Q: The target is perlucin-like protein from Veneridae, possibly a single domain of it: MFNVNKALVFASVLCVFVEGGCPPGWLSHASSCYLFSHDTEEWIGALNICRELGGQLIEIEDADEDNYILSQARNINKSFWIALSDLQLEGTWVWMNSKAQLVQGAYSNWRPGQPDNSGGDENCANLEDSFHMKWNDLSCHTVQNYICERPNEDTDIVG

The starting minibinder is: MAEEIPPLDPFEILIYLKLLKDSPEFKKNQGDAGPALDARYAAAKAGEIPPLSPDFSKKLRRYFKKREKEKDPSRADKIFFKFIEKLEKAQ

Folding the sequences together gives this model.
Amino acid sequence: MFNVNKALVFASVLCVFVEGGCPPGWLSHASSCYLFSHDTEEWIGALNICRELGGQLIEIEDADEDNYILSQARNINKSFWIALSDLQLEGTWVWMNSKAQLVQGAYSNWRPGQPDNSGGDENCANLEDSFHMKWNDLSCHTVQNYICERPNEDTDIVG
Amino acid sequence: MAEEIPPLDPFEILIYLKLLKDSPEFKKNQGDAGPALDARYAAAKAGEIPPLSPDFSKKLRRYFKKREKEKDPSRADKIFFKFIEKLEKAQ
């Protein structure tokens, strides 16, 4: 009685526990783990929560990452904060974590006509559901879902 | 568990100060702290703010989290203004 039932339950729990090297609730893609939040925050709150979770608010570096995020975010039908802002200097967009400036020629996916910063207080960027997850500038005080990312340390291959 | 968040660097300080200065509720409640915050923002923008202590960084992050959750942020603002005044006098 003791041996058979415990072994079966043990194996089932192990199989579910760690898939792809990301924490429970995080999705694996390439060398990263992604968390699509179920809660909403202002931009700075999202930034802080992602750091508290051991990651960062997402930085979208190329088309492969953006396309993966778009495919997942569209199925959720929510807008999501990303780590891009021009708070430190109007018109100069910077990724908050890497401090990389979004210069001409860098990958971007702004909706047409953005960023336009109408009124001078649209200093944060999101993936906007009503614009097919293209990037949009808006007030940093708007409450929205967010995406955290962190490295997937189990995807490295040394040998 | 993992509460070791690095201290804010000058760029991050600028971001936090900008968000605070742009808040309508803060503008209404700032009183005598307004000019002091303007001076710190100008210094941060010029790259002149010295590195913040880990204690200041924690207090600034904690202030924003508390302010975000409050219906009336004026109490959180008053506590933060007193902290800013102490920081200025320590210079």

A: All structures and binding effects here are predictions, and none of these binders has been made or tested.

Q: What does Ile15Trp do?

A: It is predicted to weaken binding sharply. In the binder's first helix, Ile15 nestles among the target's Trp43, Leu87, Gln88 and Met96. The mutant cannot be placed reliably, perhaps because an indole ring is too bulky for that largely hydrophobic spot. The starting design remains the running best.

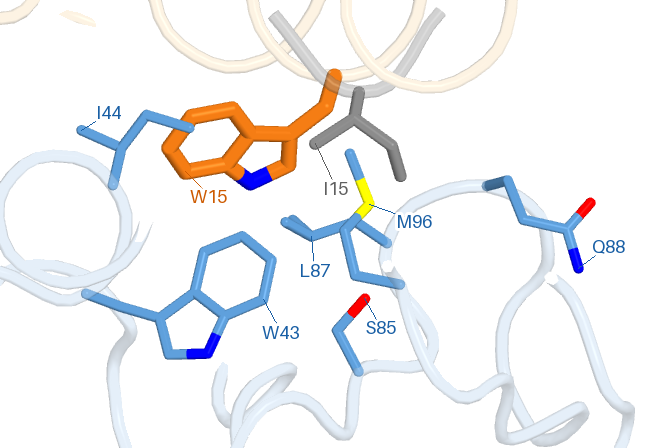
Ile15Trp is laid onto the earlier pose near target Trp43, Leu87, Gln88 and Met96, with the old side chain gray, the new one orange and target residues blue. Dashes in these pictures mark polar contacts in a single prediction; a bond that most other predictions lack is treated as absent in the text.

Q: What about Tyr16Gln + Arg61Trp?

A: This mutant comes out behind in the prediction. Tyr16 rests against the target's Ile44 and hydrogen-bonds to its Asn48, while Arg61, in the binder's fourth helix, sits near the like-charged target Arg51. The new pose is uncertain. Losing the tyrosine may outweigh any relief from repulsion, but the mutations cannot be judged separately.

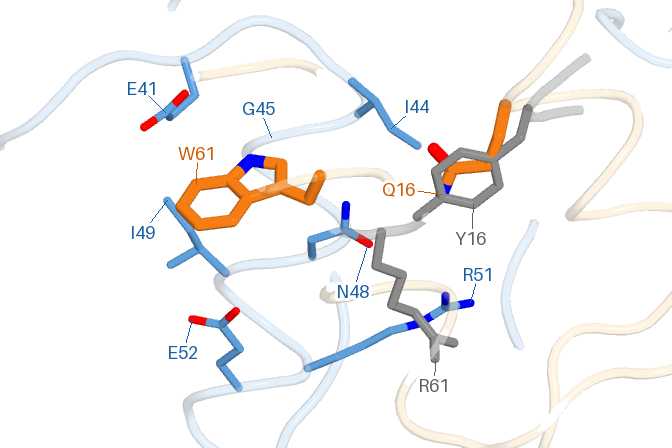
Tyr16Gln + Arg61Trp is shown with target Ile44, Asn48 and Arg51.

Q: And Ala76Lys?

A: It is predicted to improve binding greatly and becomes the running best. Ala76, in the binder's fifth helix, has no lasting contact with the target, whereas the long, positive lysine forms a salt bridge with target Glu42. Elsewhere, binder Arg67 also pairs with Glu42, binder Lys27 pairs with target Asp121, and the binder's Leu19 backbone hydrogen-bonds to target His141. The gain probably reflects both the new charge and this wider settling.

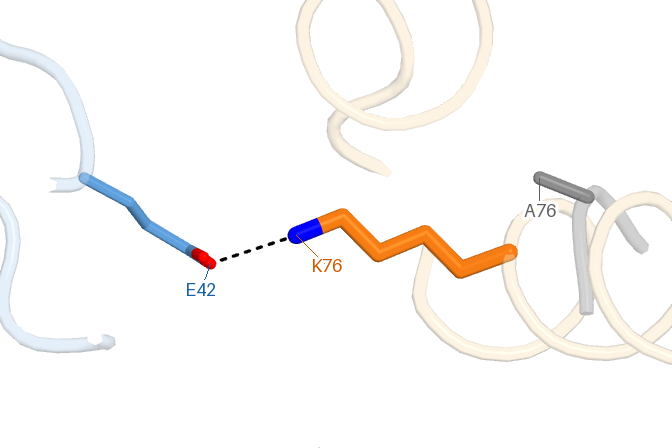
Ala76Lys is shown by target Glu42, with the old binder laid onto the new pose.

Q: How does Ser23Arg + Lys65Glu fare?

A: It falls far behind the running best in the prediction. The binder's loop residue Ser23 only grazes target His141; arginine lies against that ring, hydrogen-bonds to it and pairs with target Glu42. But the charge reversal at binder position 65 removes a salt bridge to target Glu52. The binder also loses the Lys76 salt bridge and the Tyr16 and Leu19 hydrogen bonds, so the new contacts seem to cost more than they bring.

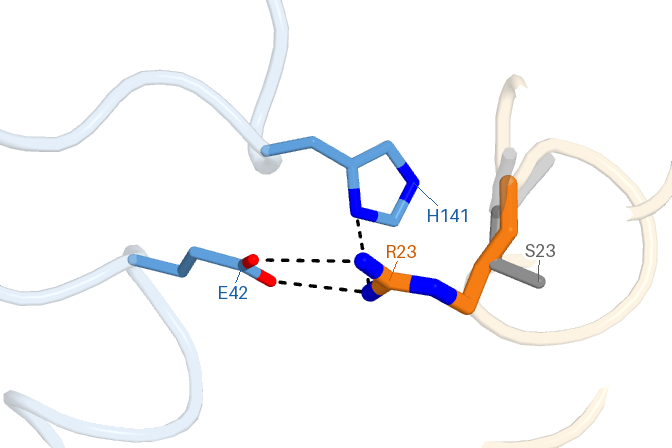
Ser23Arg is shown with target Glu42 and His141.

Q: What happens with Phe11Thr?

A: Predicted binding is much weaker. Phe11, in the binder's first helix, lies across the target's Gln88, Met96 and Lys99. Threonine yields no dependable pose, and is probably too small and polar to replace the ring.

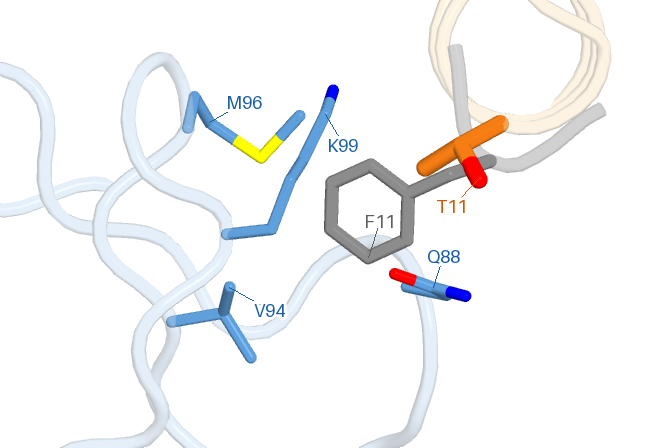
Phe11Thr is shown with target Gln88, Val94, Met96 and Lys99.

Q: How about Ser23Thr + Lys27Val?

A: The pair is predicted to impair binding. Threonine brushes target His141 much as serine does, while valine, in the binder's second helix, cannot keep the salt bridge to target Asp121. The binder's Leu19 backbone hydrogen bond goes too. These polar losses plausibly explain the drop.

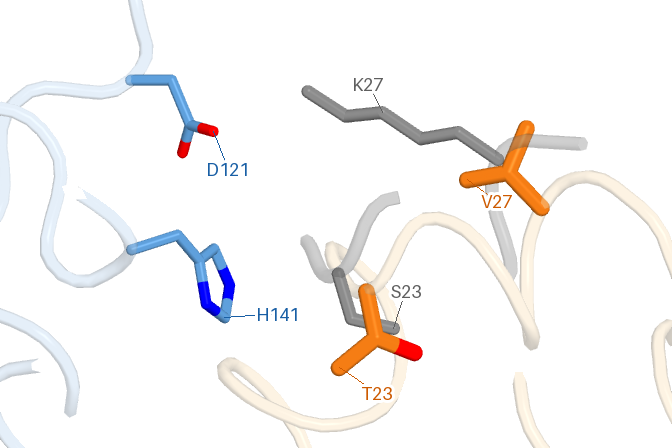
Ser23Thr + Lys27Val is shown with target Asp121 and His141.

Q: What is the effect of Phe11Gln + Arg67Tyr?

A: The prediction puts it well behind. It removes both the ring that covers target Met96 and the charge in the binder's fourth helix that pairs with target Glu42. With no trustworthy pose, either mutation could be responsible.

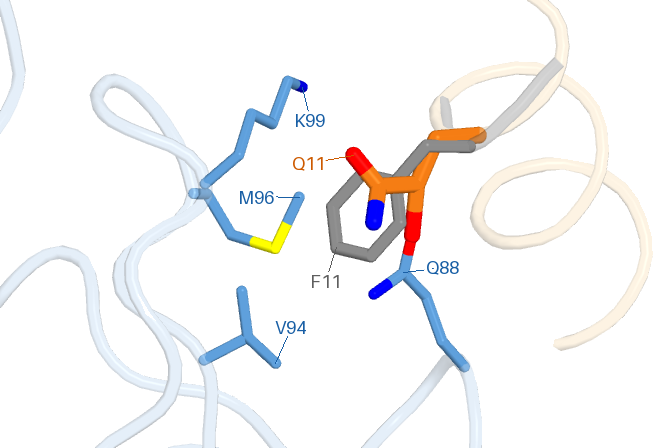
Phe11Gln is shown with target Gln88, Val94, Met96 and Lys99.

Q: And Lys65Thr + Arg67Pro?

A: Together they are predicted to weaken binding severely. Thr65 trades the salt bridge to target Glu52 for contact with target Asn48 and Ile49. Pro67 gives up target Glu42 and only skims neighboring Glu41. Binder Arg61 gains contact with Asn48, but the binder's Lys27 and Lys76 salt bridges vanish and its Glu68 leaves target Ile44. Proline may also distort the fourth helix.

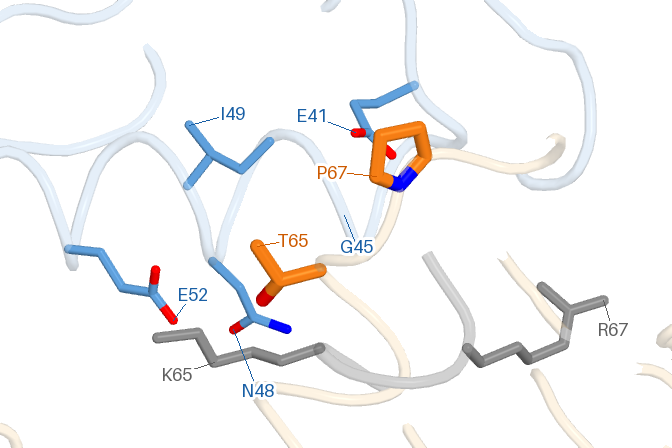
Lys65Thr + Arg67Pro is shown with target Glu41, Asn48, Ile49 and Glu52, with the old binder laid onto the new pose.

Q: Where does Phe11Asn land?

A: Far behind in the prediction, with an unresolved pose. Like threonine, asparagine is small and polar, which suggests that the patch around target Met96 needs a broad nonpolar face.

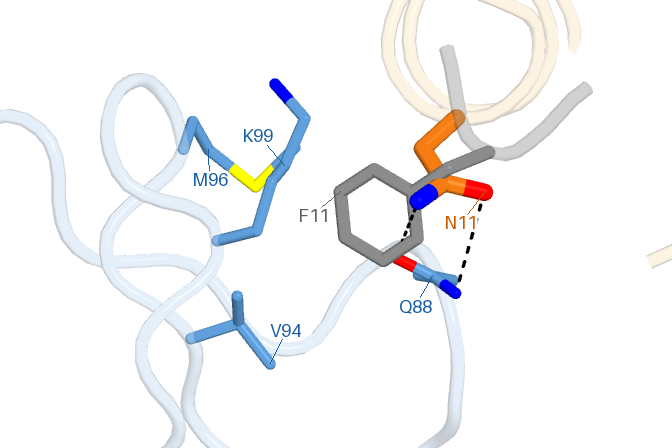
Phe11Asn is shown with target Gln88, Val94, Met96 and Lys99.

Q: What does Ile15Val + Pro24Ser do?

A: It is predicted to impair binding heavily. Valine keeps the target's Trp43, Leu87 and Met96 but no longer reaches Gln88, and serine loses the proline's contact with target His141. The binder shifts: its Lys18 gains hydrogen bonds to the target backbone at Leu87 and Gln88, but its Tyr16 leaves target Ile44 and Asn48, and the Lys27 salt bridge breaks. Isoleucine may be the best-fitting size, though valine is not tried alone.

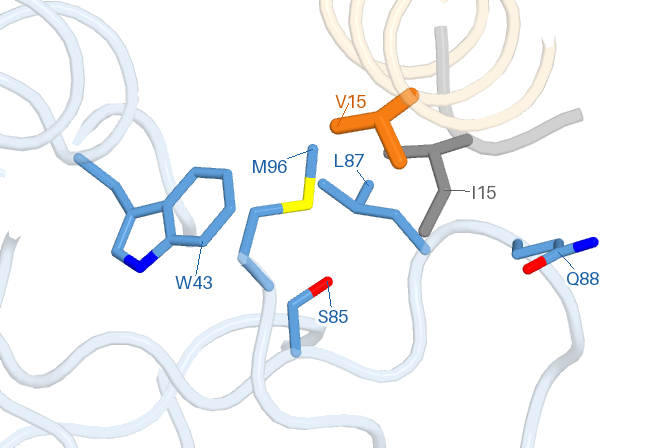
Ile15Val is shown with target Trp43, Leu87, Gln88 and Met96.

Q: What about Glu12Pro + Glu68Asp?

A: This mutant trails by a wide margin in the prediction. Binder Glu12 pairs with target Arg51 and touches Met96, while binder Glu68 rests on target Ile44 and Gly45. Proline removes a charge and may strain the first helix, and aspartate has less reach. The mutant's pose is too uncertain to say which matters more.

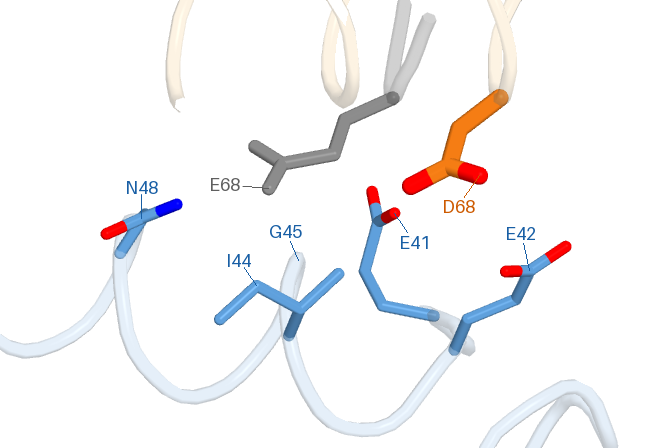
Glu68Asp is laid onto the earlier pose near target Glu42, Ile44 and Gly45.

Q: And Tyr41Phe + Glu68Asp?

A: Predicted binding drops steeply, and no clear pose emerges. Tyr41, in the binder's third helix, has only a glancing contact with target Leu87, so the interface says little about why its hydroxyl would matter. Glu68Asp is shared with the previous mutant, which makes it a suspect without isolating it.

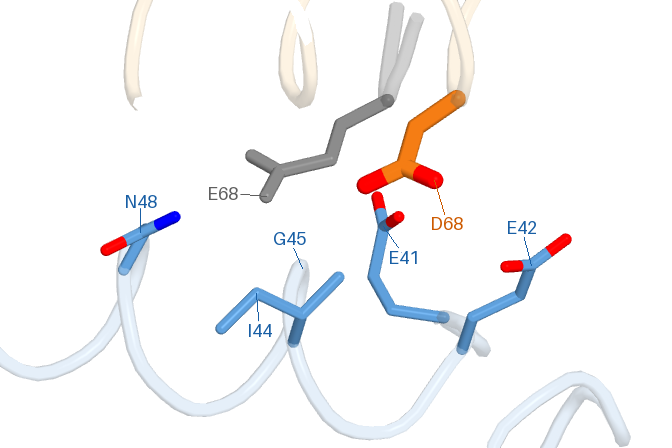
Glu68Asp is laid onto the earlier pose beside target Glu41, Ile44 and Gly45.

Q: How does Leu19Lys fare?

A: It is predicted to weaken binding greatly. Leu19, in the binder's first helix, sits among the target's Trp43, Ile44, Leu87 and Cys140. The mutant finds no convincing pose, probably because burying a charge in such oily surroundings is costly.

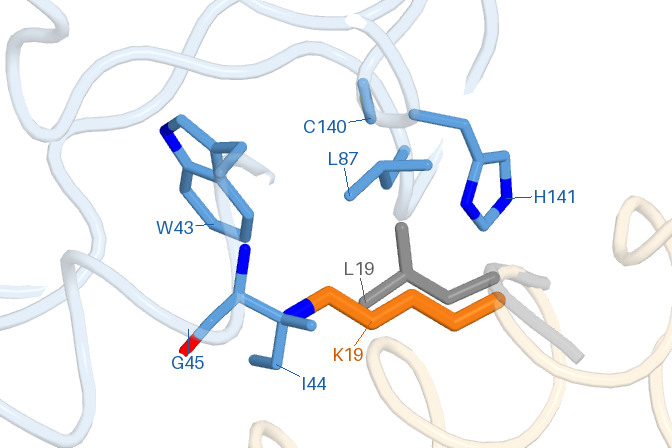
Leu19Lys is laid onto the earlier pose near target Trp43, Ile44, Leu87 and Cys140.

Q: What happens with Arg75Phe + Lys76Tyr?

A: It comes out ahead in the prediction and becomes the running best. Binder Arg75 has no stable partner, but phenylalanine settles against the target's Glu41, Gly45 and Ile49. Tyr76 exchanges its predecessor's salt bridge for close contact with target Glu42 and Ile44. The pose moves, bringing binder Ile79 onto target Ile44 and Asn48, and binder Phe80 onto Ile44. The binder's Lys27 and Arg67 salt bridges and Leu19 hydrogen bond are lost, so broader nonpolar contact from the fifth helix appears to more than compensate.

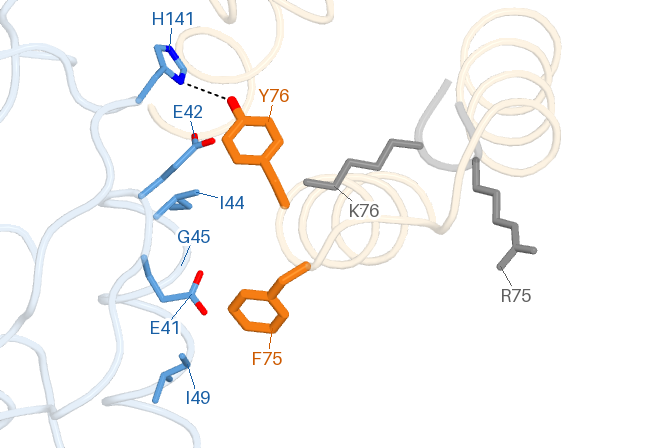
Arg75Phe + Lys76Tyr is shown with target Glu41, Glu42, Ile44, Gly45 and Ile49, with the old binder laid onto the new pose.

Q: How about Phe11Lys + Tyr76Val?

A: The prediction leaves it far behind the running best. The binder loses one ring against the target's Gln88, Val94, Met96 and Lys99, and another against Glu42 and Ile44. The pose is unreliable. A lysine beside target Lys99 could be repelled, although valine's short reach may contribute too.

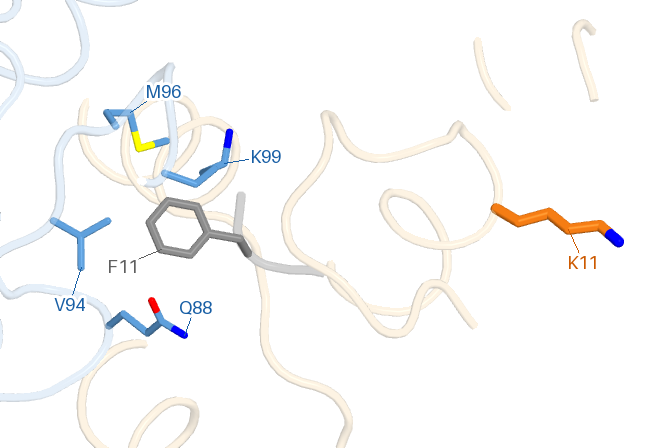
Phe11Lys is shown with target Gln88, Val94, Met96 and Lys99.

Q: And Asp22Ser + Tyr76Lys?

A: This pair is predicted to strengthen binding and is carried forward. At the end of the binder's first helix, Asp22 hardly meets target His141, whereas serine hydrogen-bonds to it. Lys76 keeps the tyrosine's contacts with target Glu42 and Ile44 and restores the salt bridge to Glu42. Binder Glu25 now lies near that same negative charge, a possible small cost. Either mutation, or both, may account for the gain.

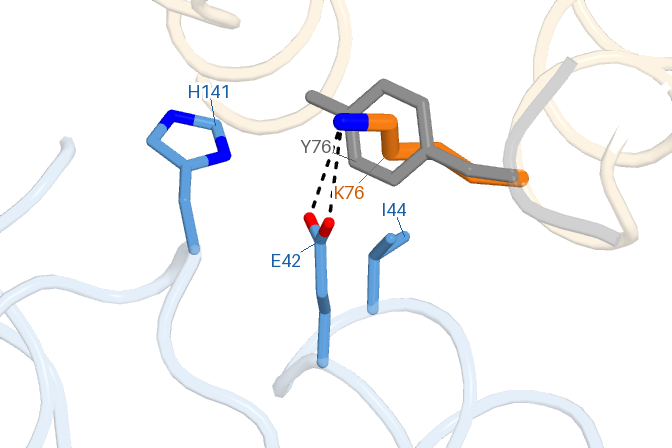
Tyr76Lys is shown with target Glu42, Ile44 and His141.

Q: Which design is best overall?

A: That last mutant, which carries Asp22Ser + Arg75Phe + Ala76Lys relative to the start. It comes out far ahead of the starting design in the prediction, with a confidently modelled interface: MAEEIPPLDPFEILIYLKLLKSSPEFKKNQGDAGPALDARYAAAKAGEIPPLSPDFSKKLRRYFKKREKEKDPSFKDKIFFKFIEKLEKAQ

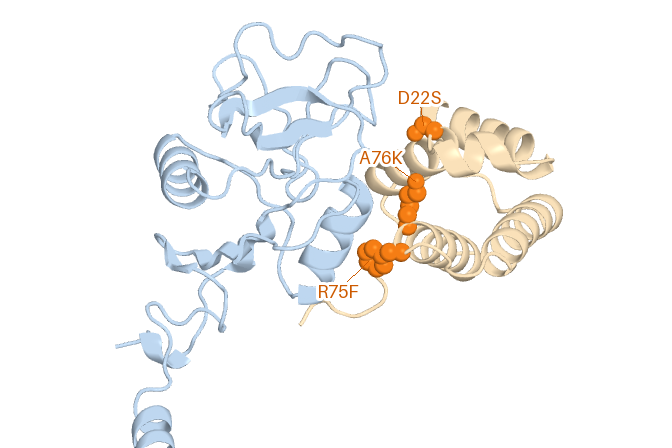
The final complex is shown with the target pale blue, the binder pale orange and the side chains that differ from the start as orange spheres.

Q: What does this target want from a binder?

A: The predictions favor a hydrophobic face on the binder's first helix: an aromatic Phe11 over target Met96, a medium-sized Ile15 against target Leu87, and an uncharged Leu19 by target Trp43 and Ile44. Around that face, binder Tyr16 hydrogen-bonds to target Asn48, and the acidic binder residues Asp9 and Glu12 meet target Lys99, with Glu12 also reaching Arg51.

On the fifth helix, they favor a long positive side chain at position 76 for target Glu42, the only gain traced to a single mutation. The best design adds nonpolar Phe75 and Ile79 along the target's Ile44 to Ile49 stretch, and sets binder Ser22 and Pro24 against target His141.

They disfavor polar replacements at binder position 11, extra bulk at 15 and a charge at 19. On weaker evidence from paired mutations, they also argue against prolines within the contacting helices and against dropping salt bridges with little in return.